# Mutating a nanobody against Pneumocystis prefoldin subunit 6

The target is prefoldin subunit 6 from Pneumocystis: MSLESKLEKKLNSQLQENKLVQKEFSILENEAVIYKLTGPVLVKQEKSEAILNVEKRLEYIETEIKRLETQIKKHNKTLEEQKLDITKLQNQL

The starting binder is a 126-residue nanobody (VHH): QVQLQESGGGLVQAGGSLRLSCAASGGIFSILYMAWFRQAPGKAREFAAGINLGYGSTDYEDSVKGRFTISRDNAKNTMYLQMNSLKPEDTAVYYCAALTTEGPGGYMTIDSWNYWGKGTQVTVSS

Predicted starting complex, target first:
């Protein structure tokens, strides 16, 4: 499994996790309190900033997945072209 | 399964003290963080104090800081909340809660806590 494929799996896992966070935030009452467990401590989060930060993280992750998928597709196309070139050379012999 | 049982609630005059206990049993080795939540009449249940069972660090809501002290006895698997200088505003049902898994992205709301005691009433009279 290539490094690109491993990174894509990690990014997809992060995408799913952050989508769950966004879904949980969307049903919160106005009085609901958000905390984040940061290392050993529980840190109170300002709700509107937490929502915005998750939205920005989702946008970043989605962009990185798209870029990585493009690179994987380009790499696979190059490998297929090299495979065809080898086949052509074998047939000329 | 984690099971939690609170005790030590009651009626006390303003300025007084109470000590709450939360005994934990069952799958206690999976617990990451234990907390006291409280729910005043007509209000949402809110975090008051907690302790990280791995690191021993403690966290307090601003309104109780300096007055409440959380501690634990690992031999008895019991968490304590020492409540001093009690105010009528501290009147609430106090719940013990345990966290075994962080919420998604490390974010926590009330729903992230999967294990709860039944609660113990604390009433502070003026």
């Amino acid at each position: 499994m290539s490094l690109e494929s491993k990174l894509e799996k990690k990014l997809n896992s992060q995408l799913q996790e952050n989508k769950l966070v966004q879904k949980e935030f969307s049903i919160l009452e106005n009085e609901a309190v958000i905390y984040k467990l940061t290392g050993p401590v529980l840190v109170k989060q300002e709700k509107s900033e937490a929502i915005l930060n998750v939205e920005k993280r989702l946008e970043y992750i989605e962009t990185e997945i798209k870029r990585l998928e493009t690179q994987i597709k380009k790499h696979n196309k190059t490998l297929e072209e090299q495979k065809l070139d080898i086949t052509k050379l074998q047939n000329q012999l | 399964q984690v099971q939690l049982q609170e005790s030590g609630g009651g009626l006390v005059q303003a300025g007084g003290s109470l000590r709450l206990s939360c005994a934990a049993s069952g799958g206690i080795f999976s617990i990451l963080y234990m907390a006291w939540f409280r729910q005043a009449p007509g209000k949402a249940r809110e975090f008051a104090a907690g302790i990280n069972l791995g690191y021993g660090s403690t966290d307090y809501e601003d309104s109780v800081k300096g007055r409440f002290t959380i501690s634990r006895d690992n031999a008895k698997n019991t968490m304590y909340l020492q409540m001093n200088s009690l105010k009528p505003e501290d009147t609430a049902v106090y719940y013990c809660a345990a966290l075994t898994t962080e919420g998604p992205g490390g974010y926590m709301t009330i729903d992230s806590w999967n294990y709860w005691g039944k609660g113990t009433q604390v009433t502070v009279s003026s």

Residues are numbered sequentially along each chain, not by an antibody convention. All structures and effects described here are computed predictions, and none has been confirmed by experiment.

The target site combines helices and strands. The helices present acidic E17 and E24, polar N18, basic R57 and the nonpolar V21, F25, L28 and V54. The strands carry Y35, K36, L37, V41, L42 and K44, with P40 in the loop between them.

In the starting binder, CDR3 spans both surfaces. Its G106 and M108 form backbone hydrogen bonds with target L37 and Y35, while its Y107 lies against the helices. CDR2 meets target P40, V41 and L42, and CDR1 and framework residues add contacts along the strands.

## G105R + D111N

The mutant G105R + D111N ranks far better than the start and becomes the best design so far. Binder R105 keeps glycine's backbone hydrogen bond to target E17, lies along E17 and V21, and hydrogen bonds to N18, despite the positive K36 nearby. Binder D111 had no stable contact, whereas N111 and nearby T109 now hydrogen bond to target E24. Adding a positive charge and removing a negative one probably suits this acidic helix.

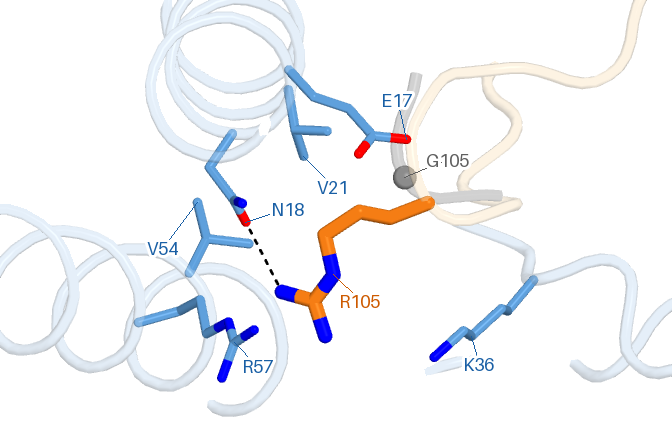
G105R beside target E17, N18, V21 and K36, with the old side chain gray, the new one orange and target residues blue. Dashes in these pictures mark polar contacts in a single prediction; the description keeps to bonds found in a majority of the models.

## E102G + P104D

E102G + P104D is predicted to be strongly deleterious. Binder E102 rested on target L37, and binder P104 on target V21, but the mutant cannot be placed reliably. Losing proline and gaining glycine may loosen the loop, and aspartate would be a poor partner for valine.

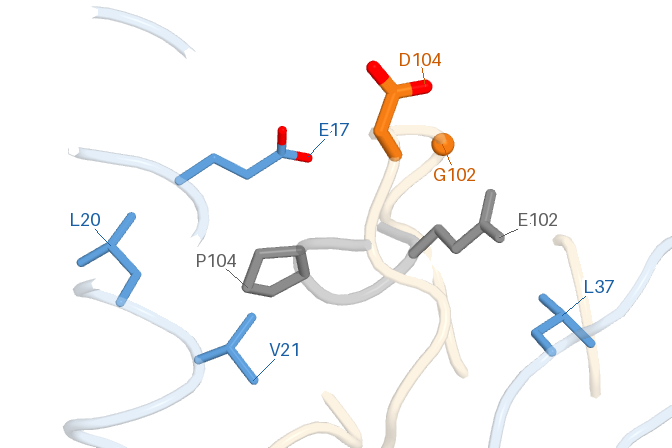
E102G + P104D laid onto the earlier design's pose, with target E17, L20, V21 and L37.

## M108V

M108V ranks better and is carried forward. Like methionine, valine pairs its backbone with target Y35 and touches Y35 and L42. Elsewhere, binder T109 settles against target E24, and binder W113 reaches target L42. A β-branched residue favors an extended backbone, which may steady this strand pairing.

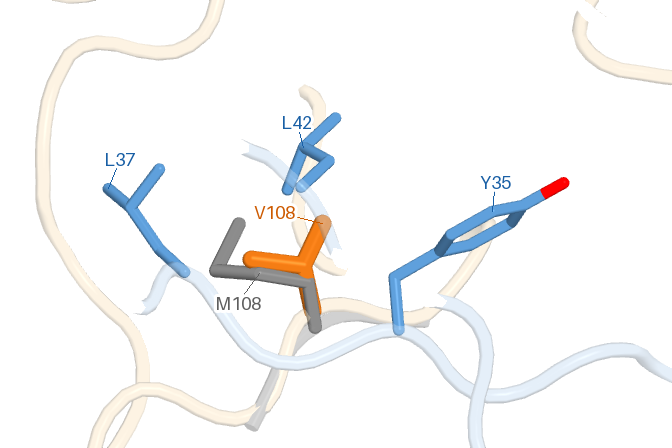
M108V with target Y35, L37 and L42.

## N52F

N52F is predicted to be neutral and is not kept. Phenylalanine still touches target P40, but the hydrogen bonds from binder N52 and S57 to the P40 backbone disappear. New packing, of binder S57 on target P40 and binder Y33 on target L37, may offset that loss.

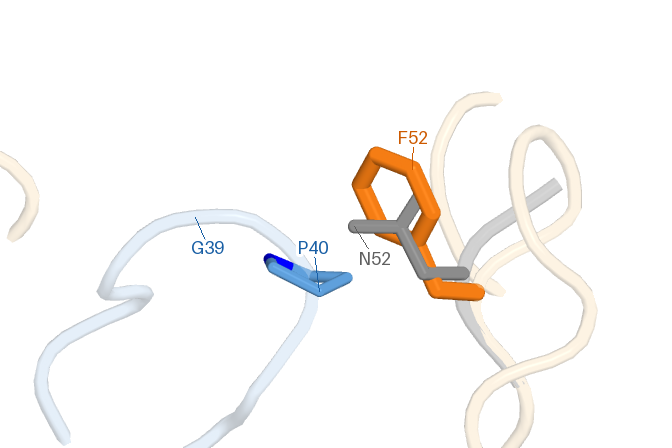
N52F next to target G39 and P40.

## L99P + W113S

L99P + W113S ranks far worse than the best design so far. Binder L99 only grazed target L37, while binder W113 lay against target L42. The mutant has no dependable pose, so contacts cannot explain the result. Proline and the loss of a large ring could each disturb the base of CDR3.

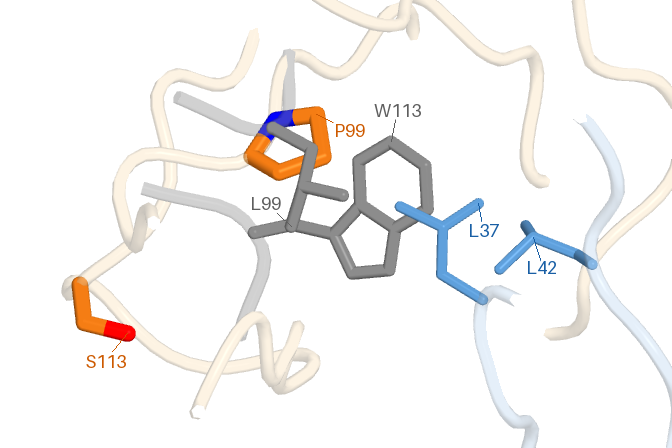
L99P + W113S superimposed on the earlier design's pose, with target L37 and L42.

## R105G + W113F

A large deleterious effect is predicted for R105G + W113F. Glycine gives up arginine's contacts with target E17, N18, V21 and N53, and merely brushes K36. Binder F113 makes no lasting contact where tryptophan reached target L42. Both surfaces of the site lose coverage, and either loss could be responsible.

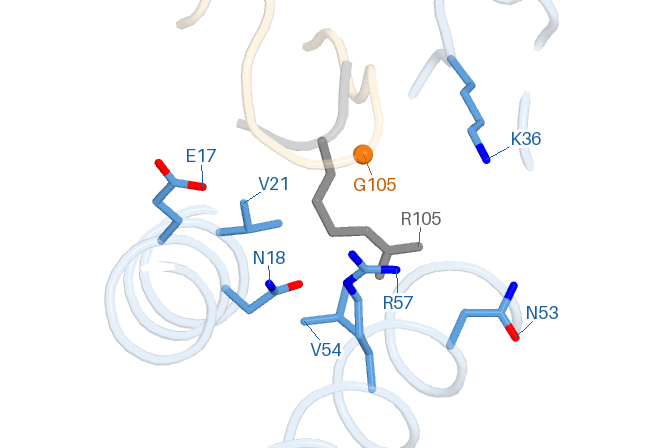
R105G among target E17, N18, V21, K36 and N53.

## G54R

G54R leaves the ranking essentially unchanged and is not adopted. Neither glycine nor arginine makes a stable target contact from this CDR2 position, which probably explains why the added bulk and charge are tolerated.

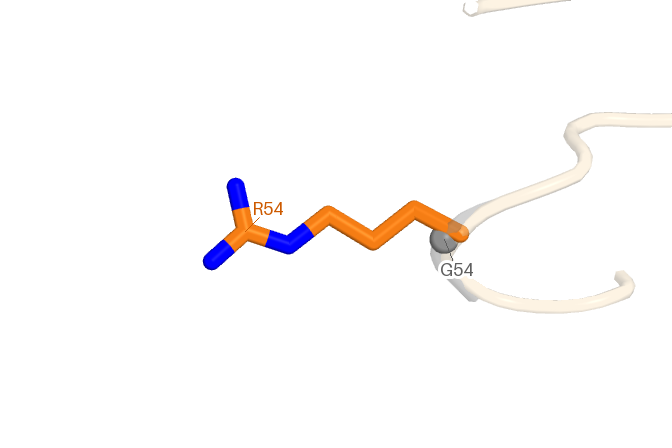
G54R, with no target residue near enough to draw.

## V108A

V108A is predicted to be strongly deleterious. Alanine retains the backbone hydrogen bond with target Y35 but loses the side-chain packing on Y35 and L42, and neighboring CDR3 contacts rearrange. Since methionine and valine both reach these residues, the position appears to need nonpolar bulk as well as backbone pairing.

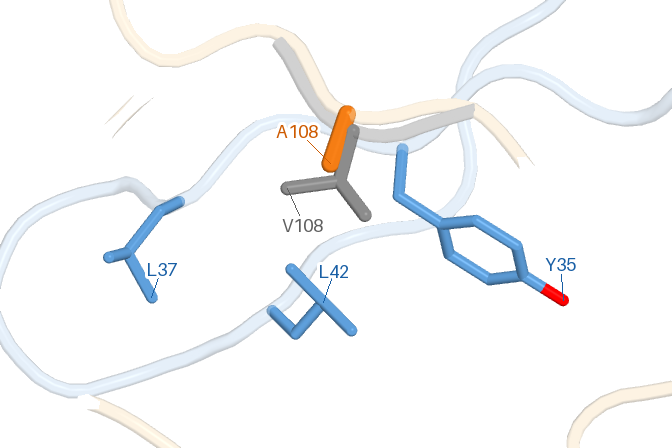
V108A with target Y35, L37 and L42.

## Y33I + Y107E

The mutant Y33I + Y107E ranks worse. Binder I33 keeps target L42 and adds L37. Binder E107 still touches target V21 and F25 and forms a salt bridge with R57, but loses tyrosine's contacts with I34 and K36. Binder N52 also leaves target P40. The salt bridge may not repay the cost of placing a charge in nonpolar surroundings, though neither mutation is tested alone.

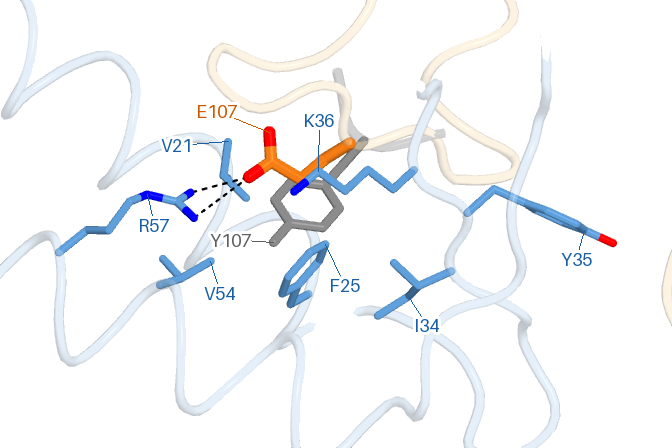
Y107E among target V21, F25, I34, K36 and R57.

## R105Q + Y107Q

R105Q + Y107Q ranks far worse. Binder Q105 only skims target E17 and N18, where arginine made hydrogen bonds. Binder Q107 keeps target V21 and F25 but loses I34 and K36. Glutamine seems unable to stand in for arginine's reach and charge, for the broad aromatic ring, or for both.

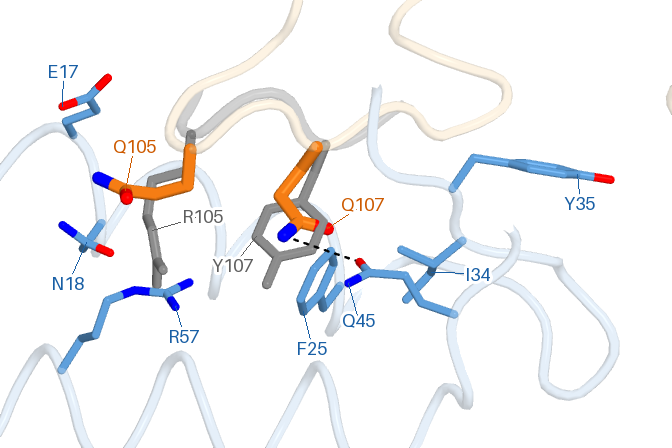
R105Q + Y107Q with target E17, N18, F25, I34 and R57.

## R105G + V108M

Restoring two starting residues with R105G + V108M is predicted to be strongly deleterious. Binder G105 loses arginine's hydrogen bonds and packing on the target helices. Binder M108 keeps valine's contacts, although binder W113 leaves target L42. Exchanging methionine and valine alone had a more moderate effect, so losing arginine probably accounts for much of this decline.

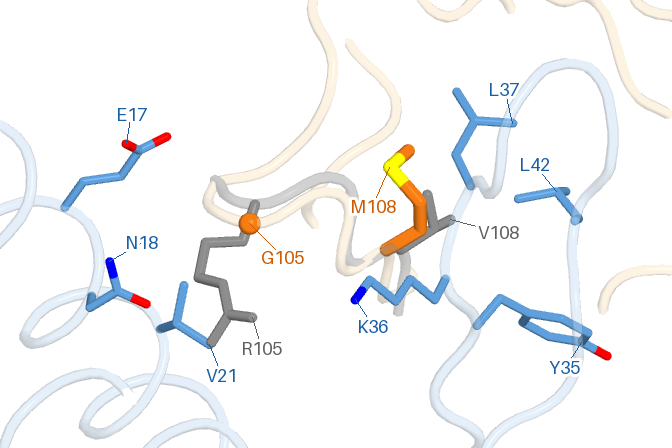
R105G + V108M with target E17, N18, V21, Y35 and L42.

## N111I

On its own, N111I ranks far worse. Isoleucine touches target E24, I27 and L28, but cannot supply asparagine's hydrogen bond to E24, and binder T109 no longer packs against that glutamate. The target carboxylate appears to need a polar partner more than the helix needs extra nonpolar contact.

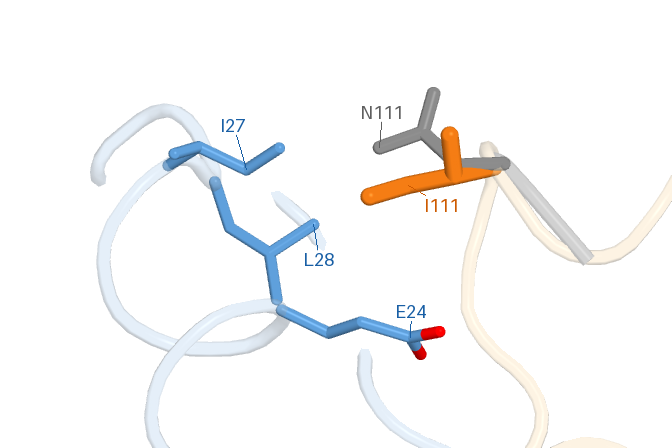
N111I beside target E24, I27 and L28.

## N52D + N111G

N52D + N111G is predicted to be highly deleterious. Binder G111 loses target E24 altogether. Binder D52 stays against target P40, but neither it nor binder S57 hydrogen bonds to that backbone. The same bonds were lost without penalty in N52F, which points toward position 111, although the new negative charge may also contribute.

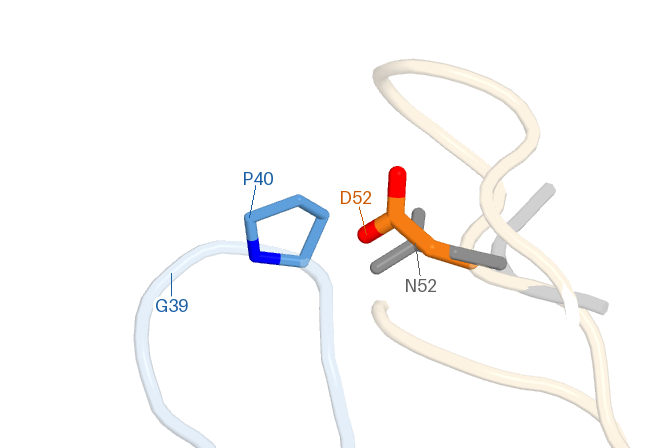
N52D next to target G39 and P40.

## Y55R + G103P

Y55R + G103P is predicted to be beneficial and becomes the best design so far. Binder R55 rests on target P40 as tyrosine did. Binder G103 had no stable contact, whereas P103 takes over from binder E102 against target L37. Binder Y107 gains target V54, while the loop loses target L20 and N53. Proline may both stiffen CDR3 and suit the leucine, but the gain belongs to the pair.

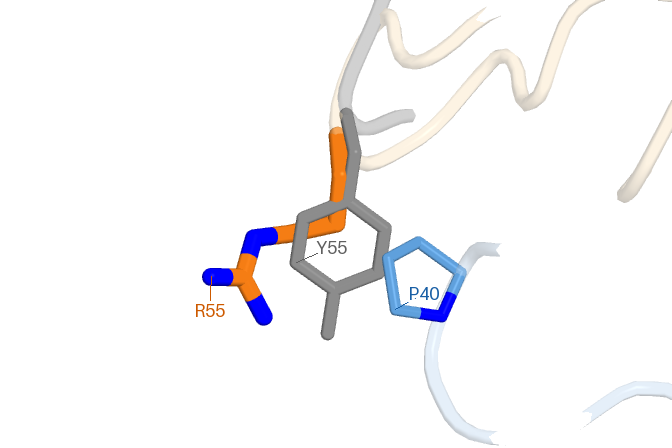
Y55R beside target P40.

## R105Y

R105Y ranks worse than this updated design. Tyrosine lies against target E17, N18 and R57, but the hydrogen bonds to E17 and N18 and the contact with V21 are gone. Arginine's polar interactions seem to outweigh the drawback of its charge sitting near target R57.

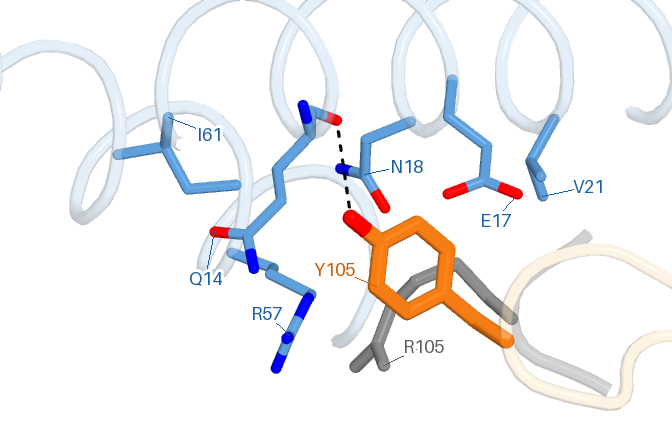
R105Y among target E17, N18, V21 and R57.

## Y33R + D59M

The predicted effect of Y33R + D59M is deleterious. Binder residue 33 shifts from target L42 to L37. Binder M59 touches target Y35 and L42, but lacks aspartate's contact with V41 and hydrogen bond to the L42 backbone. Binder N52 and R55 also release target P40, suggesting that one or both mutations unseat CDR2.

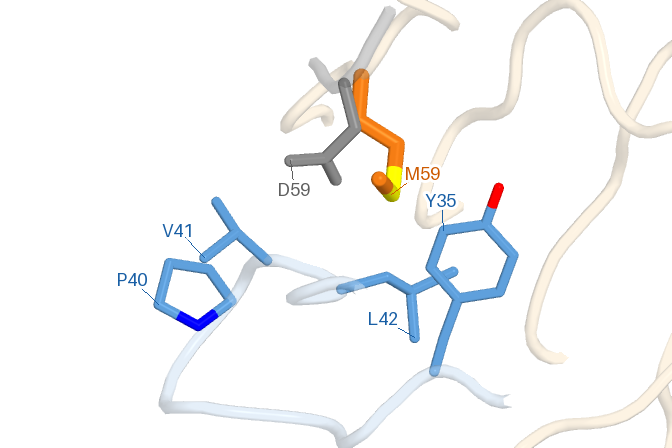
D59M with target Y35, P40, V41 and L42.

## R105N + Y107F

R105N + Y107F ranks worse. Binder N105 preserves the hydrogen bond to target N18 but no longer reaches E17 or V21. Binder F107 keeps all of tyrosine's packing partners and adds target A50. The shorter, uncharged residue at 105 is therefore the likelier cause, though a role for the missing hydroxyl is not excluded.

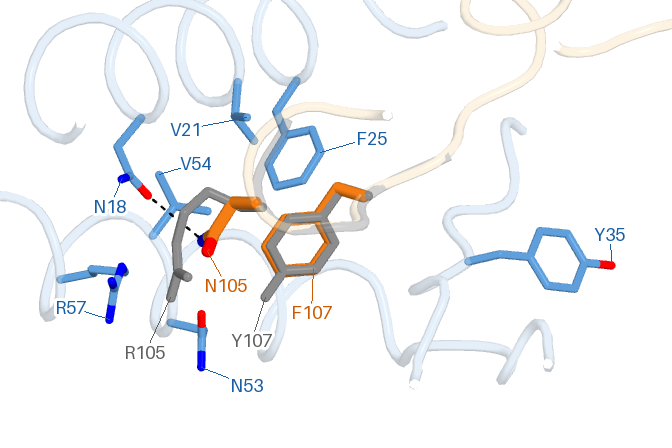
R105N + Y107F with target N18, V21, F25 and V54.

## P103I

P103I is predicted to be deleterious. Although larger, isoleucine makes only glancing contact with target L37, where proline packed. Binder P104 also loses target V21, binder R105 its backbone bond to target E17, and binder Y107 its contact with target I34. These spreading losses suggest that proline helps shape the loop.

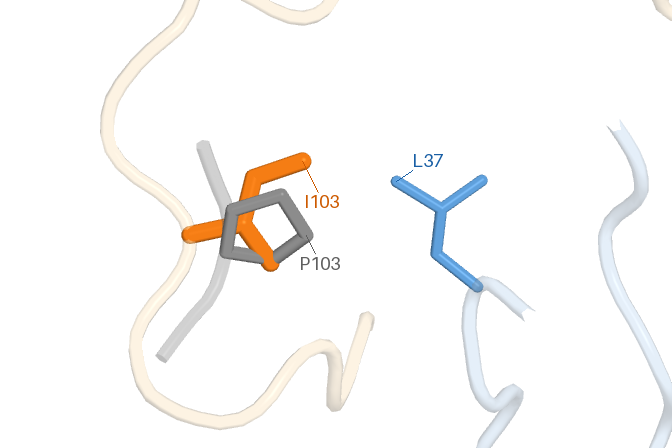
P103I beside target L37.

## P103G + G106F

The mutant P103G + G106F ranks far worse. Binder G103 loses target L37, while binder F106 keeps the backbone pairing with that leucine and reaches target R57. Binder P104 leaves target E17 and V21, and binder R105 loses its hydrogen bond to target N18. Added flexibility at 103, crowding at 106, or both may displace the loop.

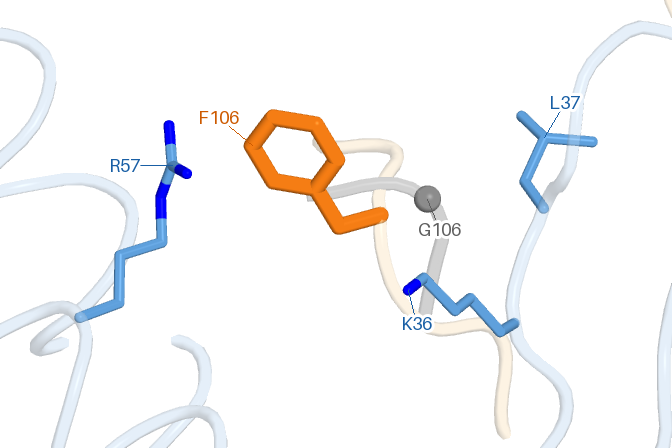
G106F with target K36, L37 and R57.

## The final design and what the target favors

The best design overall carries Y55R + G103P + G105R + M108V + D111N. It ranks far better than the start, and its interface is predicted with confidence.

Its sequence is: QVQLQESGGGLVQAGGSLRLSCAASGGIFSILYMAWFRQAPGKAREFAAGINLGRGSTDYEDSVKGRFTISRDNAKNTMYLQMNSLKPEDTAVYYCAALTTEPPRGYVTINSWNYWGKGTQVTVSS

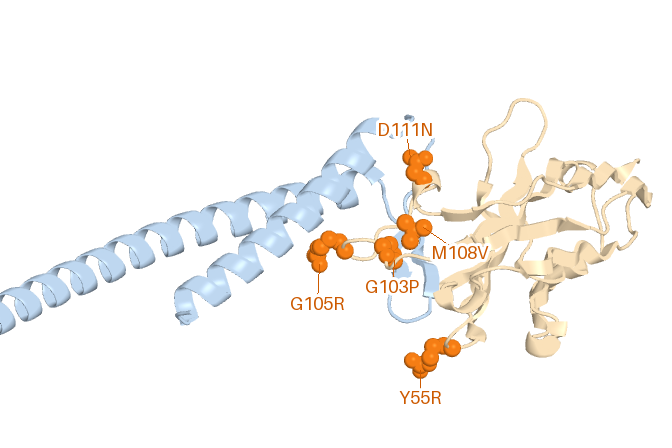
The final complex, with the target pale blue, the binder pale orange and side chains that differ from the start as orange spheres.

The predictions favor a CDR3 that pairs with the target strand while offering polar partners to the acidic helix. Binder position 105 does best with arginine, which spans target E17, N18 and V21. Position 111 favors asparagine, a hydrogen-bond donor for target E24. Position 108 favors valine against target Y35 and L42, and position 103 proline against target L37.

Paired mutations give less certain support for keeping the binder's aromatic ring at 107, glycine at 106, proline at 104, tryptophan at 113 and aspartate at 59. Binder positions 52 and 54 tolerate the larger residues tried. The predictions argue against trimming side chains at 105 or 108, trading the hydrogen bonds at 105 or 111 for packing alone, and placing acidic residues against the nonpolar patch around target V21.